The target is a translation elongation factor EFTu-like domain-containing protein from Mycobacteriaceae.

Target sequence: MFSMPIDDVFYIKGRGVVATGTIAEGSLRVGDQVWIGDRATVVDGIESFRKRRDEASVGDTIGVLFRSLTKAEVDPGAVLTGERGEDRGATFRL

Starting antibody Fv, with heavy (HC) and light (LC) chains each numbered sequentially: VH: EVQLVQSGAEVKKPGESLKISCKGSGYDFDYQSLGWVRQMPGKGLEWMGMIQPYASYTRYSPSFQGQVTISADKSITTAYLQWSSLKASDTAMYYCARSINYSGGKASMPWGQGTLVTVSS VL: DIVMTQTPLSSPVTLGQPASISCRSSQSLVGSQGETFLSWLQQRPGQPPRLLIYKVSDRASGVPDRFSGSGAGTDFTLKISRVEAEDVGVYYCMQSLGGLYTFGGGTKVEIK

The predicted pose of the binder on its target:
């Protein structure tokens, strides 16, 4: 249910790899399992406007931090995917 | 709308310094790399280097390493290309271009309008 | 650096006839997820370049379907099925696999 096309990828010494993009569908939380192709990993951080966030939703432009990946394992143009839908699923409407 | 607006044309003498600018708007400047491209008169495109503004991370193509400085001021969403001592061979059109991205279903790669730099005695 | 070698240098064509431009990379442009990071740019006279084709064959917004890209491995082709007057300009292949892009030397398309 979650997807975010990856726009840019860079490494921050002491923190890890950041993938940036705009969420196309669903939502994301720190600690979620996500996929880049067949590779599974865990979201270690979310940032928006240089501020840490615990969550993000469709339409948000964010940076996603991965402590366990290298820059070679993530390419601009890949799609980050996950299983989390809208955070407001309890009050779902069309 | 994404826009990259560059500073105006420059006429300089050899040995002078120069800093030209590229102001980005309509996208999250911090989250996307931006590069500088040289086009010498009648010649092709050469990628000079890039900056990732969030990380303040720069990389230069080998032939430009040590020849120019790329920088950015995130507070005004502006990237810079800078020479400490211009040469006549620096006469060229200089473009900024945002790295290609894939948001919105189709890729885009916006380019600035170019800054003509003329270095002559 | 990944070197991009482009042929021909110049391609004079008769209006309505096809044009074909070749590009060869010095190494694979395939990323870790299997996609190929080869693009084509168009530079009309007096204008900045614009993106035409990305990921070998995908057209950017507003690019007419007479432009098509193909290729695999290290060999790529841009085709214009029927050249029109507005297609005059210089065409560049570009690799974007790494953080530093490289361009082919360019192919000038002009009407003869």
């Amino acid at each position: 249910m979650f997807s975010m096309p990856i726009d840019d990828v860079f490494y921050i010494k002491g923190r890890g790899v950041v993938a940036t993009g705009t969420i196309a569908e669903g939502s994301l939380r720190v600690g979620d399992q996500v996929w880049i192709g067949d590779r599974a990993t865990v979201v270690d951080g979310i940032e928006s406007f240089r501020k840490r966030r615990d969550e993000a939703s469709v339409g948000d432009t964010i940076g996603v931090l991965f402590r366990s990946l290298t820059k070679a394992e993530v390419d601009p143009g890949a799609v980050l995917t996950g299983e989390r839908g809208e955070d407001r699923g309890a009050t779902f409407r069309l | 709308e994404v826009q990259l607006v560059q500073s105006g044309a420059e006429v300089k003498k050899p040995g002078e310094s120069l800093k030209i600018s590229c102001k980005g708007s309509g996208y999250d400047f911090d989250y996307q790399s931006l590069g500088w491209v040289r086009q010498m008169p009648g010649k092709g495109l050469e990628w000079m280097g890039m900056i990732q503004p969030y990380a303040s991370y720069t990389r230069y193509s080998p032939s430009f390493q040590g020849q120019v400085t790329i920088s950015a001021d995130k507070s005004i969403t502006t990237a810079y290309l800078q020479w400490s001592s211009l040469k006549a061979s620096d006469t060229a059109m200089y473009y900024c271009a945002r790295s290609i991205n894939y948001s919105g279903g189709k890729a885009s790669m916006p380019w600035g309008q170019g800054t003509l730099v003329t270095v002559s005695s | 650096d990944i070197v991009m070698t482009q042929t021909p240098l110049s391609s004079p064509v008769t209006l309505g006839q096809p044009a074909s431009i070749s590009c060869r990379s010095s190494q694979s442009l395939v990323g870790s997820q299997g996609e190929t990071f080869l693009s084509w740019l168009q530079q009309r006279p007096g204008q900045p370049p614009r993106l035409l084709i990305y990921k070998v064959s995908d057209r950017a917004s507003g690019v007419p379907d007479r432009f098509s890209g193909s290729g695999a491995g290290t060999d790529f082709t841009l085709k214009i099925s029927r050249v029109e007057a507005e297609d005059v300009g210089v065409y560049y292949c570009m690799q974007s696999l790494g953080g530093l892009y490289t361009f082919g030397g360019g192919t000038k398309v002009e009407i003869k």

All structures and mutational effects described here are computed, and none has been measured experimentally.

## Mutant 1: HC Y54H/Y102F

In the starting design, HC Tyr54 lies against target Phe10, Ile12 and Arg50 and hydrogen-bonds to Glu47. HC Tyr102 covers target Pro76 and Gly77 while its backbone bonds to Asp7. With both replaced, predicted affinity falls sharply. The complex cannot be modelled reliably, but a shorter histidine may struggle to reach Glu47, and the missing hydroxyl at position 102 could also matter.

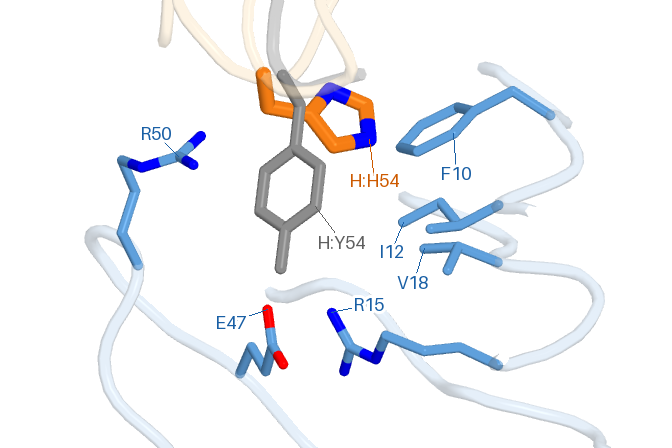
HC Y54H, laid onto the earlier design's pose near target Phe10, Ile12 and Glu47, with the old side chain gray, the new one orange and target residues blue. Throughout, dashed lines are the polar contacts of just the one model drawn; a bond that most other predictions lack is treated as absent in the text.

## Mutant 2: HC Q52H/M109L

HC Gln52 hydrogen-bonds to target Asp8 and rests against Phe10, whereas HC Met109 has no lasting contact with the target. The modelled interaction becomes much weaker, and no dependable binding geometry emerges. A rigid imidazole may be unable to reproduce the glutamine's bond, although an indirect effect of HC Leu109 on its loop is also possible.

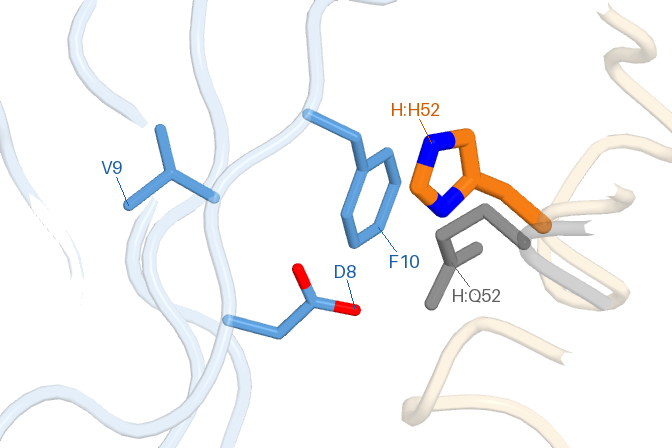
HC Q52H beside target Asp8, Val9 and Phe10.

## Mutant 3: HC D28Q/LC Q33K

HC Asp28 touches and hydrogen-bonds to target Thr61. LC Gln33 meets target Ile36 and bonds to the backbone of Gly37. The pair of mutations causes a large fall in predicted affinity, leaving the new contacts uncertain. Both make the antibody more positive and alter a hydrogen-bonding group, and either effect could be unfavorable.

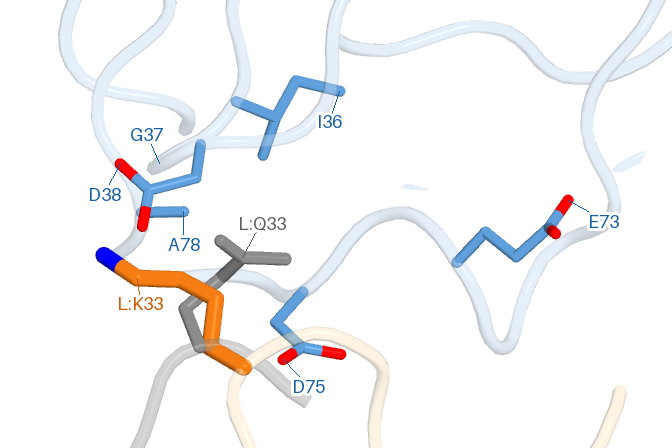
LC Q33K near target Ile36, Gly37 and Asp75.

## Mutant 4: HC Y31V/LC G31R

HC Tyr31 sits against target Thr20 and Thr61, bonding to the backbone of Phe49 and, through its own backbone, to Thr20. LC Gly31 only grazes target Asp75. Predicted affinity drops steeply, and the antibody cannot be placed with confidence. Valine probably cannot span the surface that tyrosine covers, while arginine may crowd a site that held no side chain.

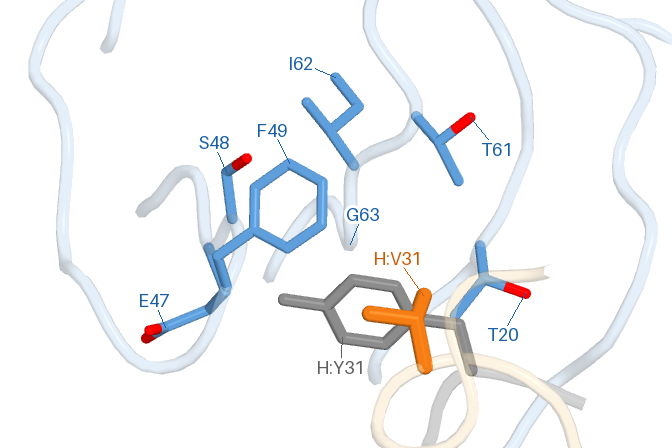
HC Y31V among target Thr20, Phe49 and Thr61.

## Mutant 5: HC Q52H/Y102F

This mutant changes HC Gln52, which contacts target Asp8 and Phe10, along with HC Tyr102, which contacts Asp7, Pro76 and Gly77. The result is a far weaker modelled interaction with no trustworthy structure. Each mutation has now fared poorly with different partners, which casts suspicion on both, but neither has been tested alone.

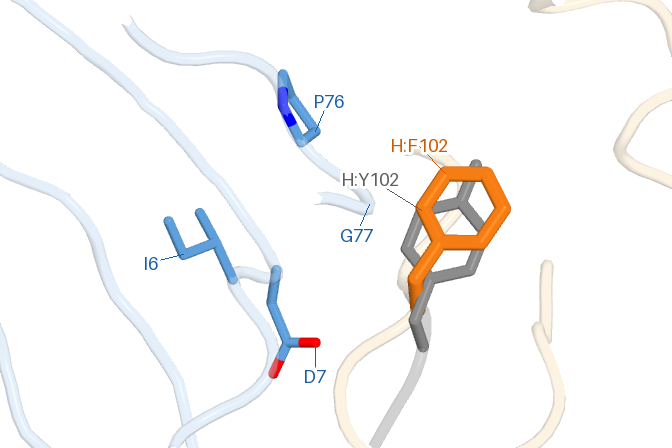
HC Y102F, laid onto the earlier design's pose near target Asp7, Pro76 and Gly77.

## Mutant 6: HC S33G/Y54L

HC Ser33 bonds to target Asp8 through both side chain and backbone, and HC Tyr54 engages Phe10, Ile12, Glu47 and Arg50. Replacing them lowers predicted affinity greatly. The new arrangement is unresolved, but neither glycine nor leucine has a hydroxyl, so lost bonds to the target's carboxylates are a plausible cause.

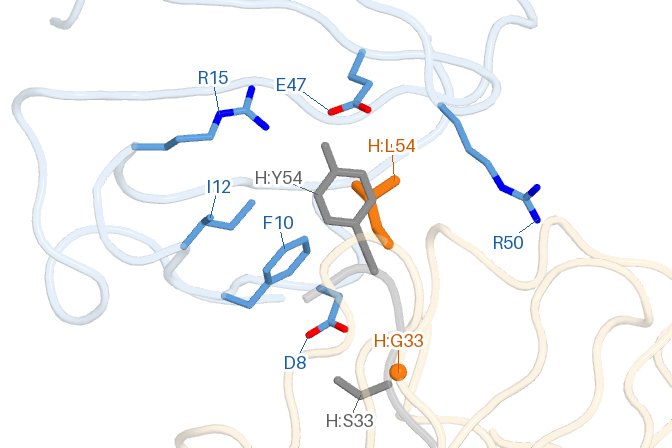
HC S33G/Y54L with target Asp8, Phe10, Ile12 and Glu47.

## Mutant 7: HC Q32H/Q52L

HC Gln32 leans on target Asp7, next to the Asp8 and Phe10 contacted by HC Gln52. The modelled interaction weakens, though less than in the preceding mutants, and the positions of the new side chains are unclear. Leucine might still suit Phe10, but its side chain cannot hydrogen-bond to Asp8. The histidine's share in the loss is unknown.

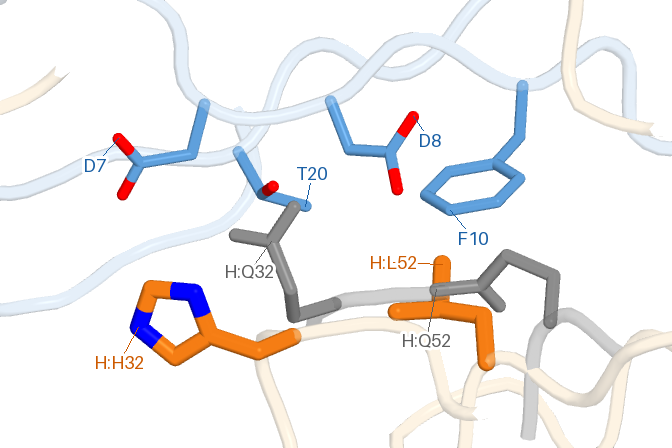
HC Q32H/Q52L near target Asp7, Asp8 and Phe10.

## Mutant 8: HC D30A/Q32H

HC Asp30 forms a salt bridge with target Arg50, and HC Gln32 touches Asp7. Predicted affinity falls when both are mutated. No reliable complex is obtained, but alanine necessarily gives up the charge pair, and histidine may fit less well beside Asp7 than the flexible glutamine.

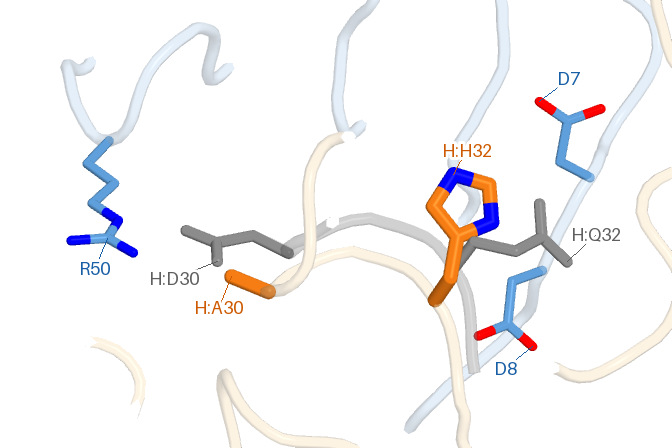
HC D30A/Q32H with target Asp7, Asp8 and Arg50.

## Mutant 9: HC Q52F/LC F37Y

Here the partner of target Asp8 and Phe10, HC Gln52, changes together with LC Phe37, which lies against Asp75 and Pro76. The modelled interaction is much weaker, and its geometry is in doubt. A bulky ring at HC position 52 offers Asp8 no hydrogen bond, and the added hydroxyl at LC position 37 may be hard to accommodate.

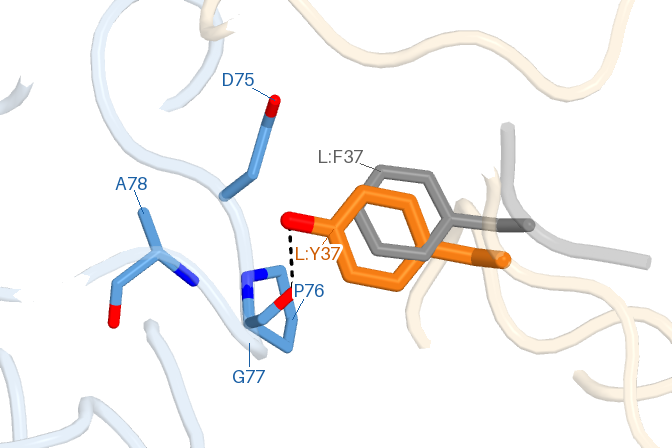
LC F37Y beside target Asp75, Pro76 and Gly77.

## Mutant 10: HC Q32H/S103K

Both original residues meet target Asp7: HC Gln32 rests on it, and HC Ser103 bonds to it through backbone and hydroxyl. A large fall in predicted affinity follows, without a credible placement of the antibody. Although lysine complements aspartate in charge, it may be too long to replace a close serine bond, and the histidine may add to the cost. The starting design remains the best design so far.

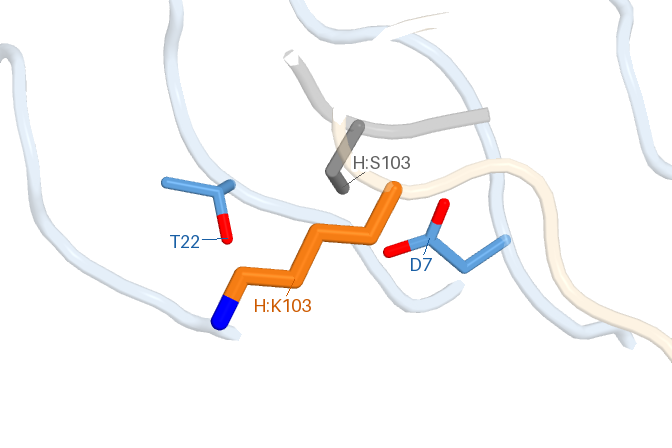
HC S103K near target Asp7 and Thr22.

## Mutant 11: HC S99R/LC E35N

Neither HC Ser99 nor LC Glu35 makes a steady contact with the target. Predicted affinity rises sharply, and this mutant becomes the best design so far.

HC Arg99 forms a salt bridge with target Asp8, bonds to the backbone of Asp7 and reaches Pro76, while LC Asn35 just brushes Gly77 and Ala78. HC Ser103 gains a bond to the backbone of target Thr22, and LC Gln33 to that of Asp75. Some packing is lost at HC Asp28, Gln32 and Ala55. The arginine plausibly fills a gap beside acidic residues, and removing the glutamate may ease repulsion from the same surface, but the contributions cannot be separated.

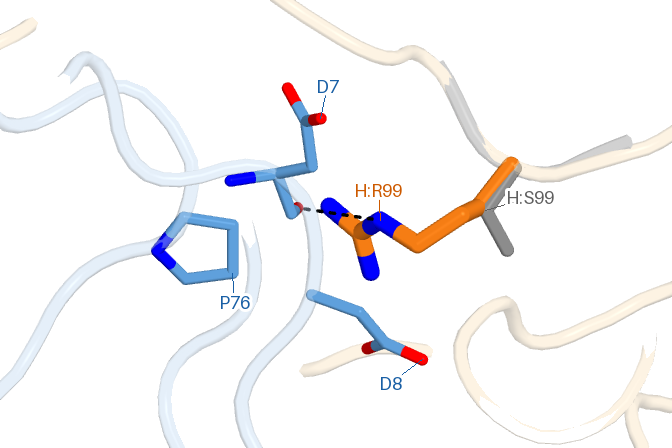
HC S99R with target Asp7, Asp8 and Pro76.

## Mutant 12: HC D28E/LC F37S

In the new background, HC Asp28 makes only a glancing contact with target Phe49, and LC Phe37 still covers Asp75 and Pro76. The modelled interaction gets stronger, so both mutations are carried forward.

HC Glu28 lies against target Phe49 and Thr61. LC Ser37 has no persistent target contact, but LC Asn35 now bonds to the backbone of Gly77. The gain may reflect glutamate's longer reach, room for the LC loop to settle once the ring is gone, or both.

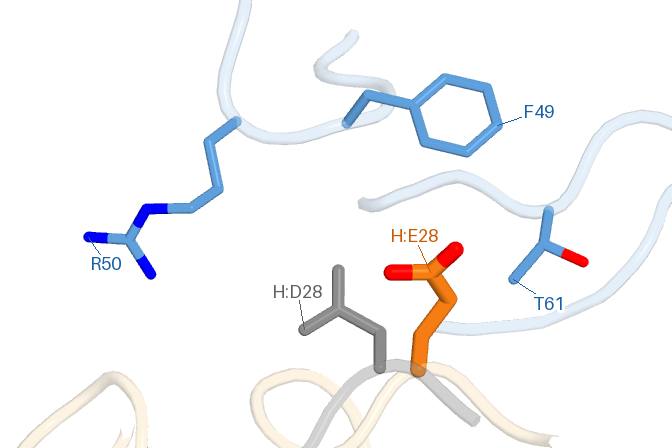
HC D28E near target Phe49, Arg50 and Thr61.

## Mutant 13: HC Y57E/N101A

HC Tyr57 has no stable partner on the target, while HC Asn101 sits against Asp7. With these mutations predicted affinity rises, giving a new best design so far.

HC Glu57 forms a salt bridge with target Lys71. HC Ala101 keeps the contact with Asp7, and HC Gln32 regains its own. The added charge pair is a likely contributor, especially as Lys71 lies near the similarly charged HC Arg59 in the starting design. The smaller alanine may also ease the fit around Asp7.

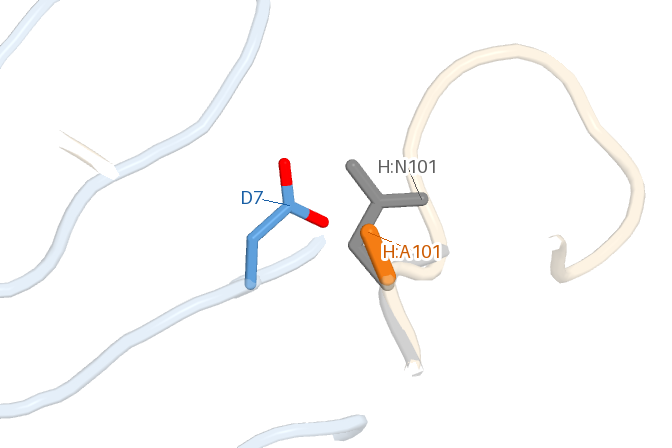
HC N101A beside target Asp7.

## Mutant 14: HC Q52V/Y54W

HC Gln52 still contacts target Asp8 and Phe10. HC Tyr54 now lies against Phe10, Ile12 and Glu47 and hydrogen-bonds to Arg15 and Glu47. The modelled interaction weakens greatly, and neither mutation is kept.

HC Val52 touches Phe10 but cannot bond to Asp8. HC Trp54 extends to target Val18 and keeps the bond to Glu47, but loses that to Arg15. The backbone bond from HC Ser33 to Asp8 also disappears, as do HC Tyr31's contacts with Glu47 and Ile62. Extra hydrophobic surface apparently does not make up for the disturbed polar network.

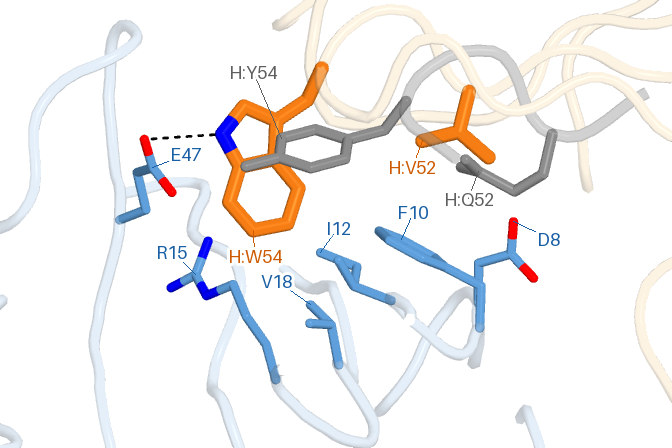
HC Q52V/Y54W among target Asp8, Phe10, Arg15, Val18 and Glu47.

## Mutant 15: HC E28L/S33T

In the best design so far, HC Glu28 rests on target Thr61 and HC Ser33 bonds to Asp8. Predicted affinity is essentially unchanged, and the mutations are not carried forward.

HC Leu28 contacts target Phe49 and Thr61, and HC Thr33 preserves the serine's bonds. HC Ala55 regains Phe10 as HC Gln32 loses its packing against Asp7. Unless opposing effects cancel, position 28 seems to need reach more than charge, and position 33 tolerates an extra methyl group.

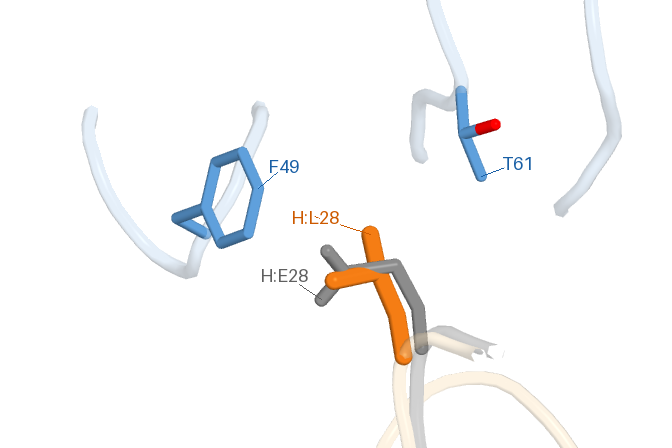
HC E28L near target Phe49 and Thr61.

## The resulting design

The best design overall is mutant 13, which combines HC D28E/Y57E/S99R/N101A with LC E35N/F37S. Its predicted affinity is far higher than that of the starting design.

Final sequence: VH: EVQLVQSGAEVKKPGESLKISCKGSGYEFDYQSLGWVRQMPGKGLEWMGMIQPYASETRYSPSFQGQVTISADKSITTAYLQWSSLKASDTAMYYCARRIAYSGGKASMPWGQGTLVTVSS VL: DIVMTQTPLSSPVTLGQPASISCRSSQSLVGSQGNTSLSWLQQRPGQPPRLLIYKVSDRASGVPDRFSGSGAGTDFTLKISRVEAEDVGVYYCMQSLGGLYTFGGGTKVEIK

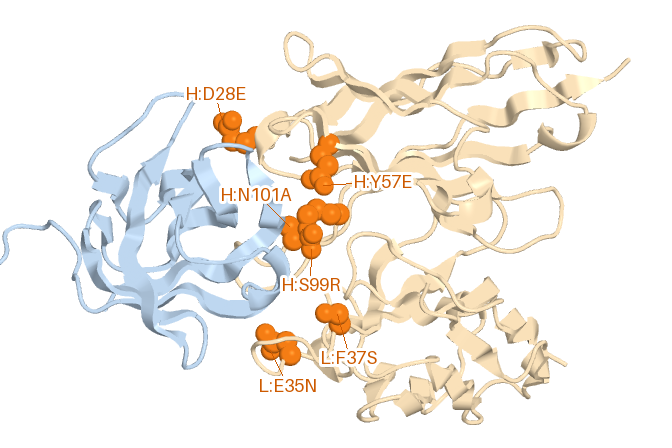
The whole final complex, with the target pale blue, the antibody pale orange and side chains that differ from the start as orange spheres.

The predictions favor a binder that surrounds target Asp7 and Asp8 with well-placed hydrogen-bond donors: HC Arg99, Gln32, Gln52 and Ser103, with serine or threonine at HC position 33. Alanine suffices at HC position 101. Around this center, tyrosines suit HC position 31 against target Thr20 and Thr61, position 54 against Phe10, Ile12 and Glu47, and position 102 against Pro76 and Gly77.

At the edges, the models favor acidic HC residues 30 and 57 opposite target Arg50 and Lys71, and a side chain at HC position 28 long enough to rest on Thr61. Polar LC residues 32, 33, 35 and 55 engage the target from Ala72 to Gly77, while LC position 37 can be small. Since all mutations were paired, the cautions are inferences: avoid replacing HC Gln52 or the interface tyrosines, removing partners of the target's charged residues, or adding long basic side chains where close contacts already exist.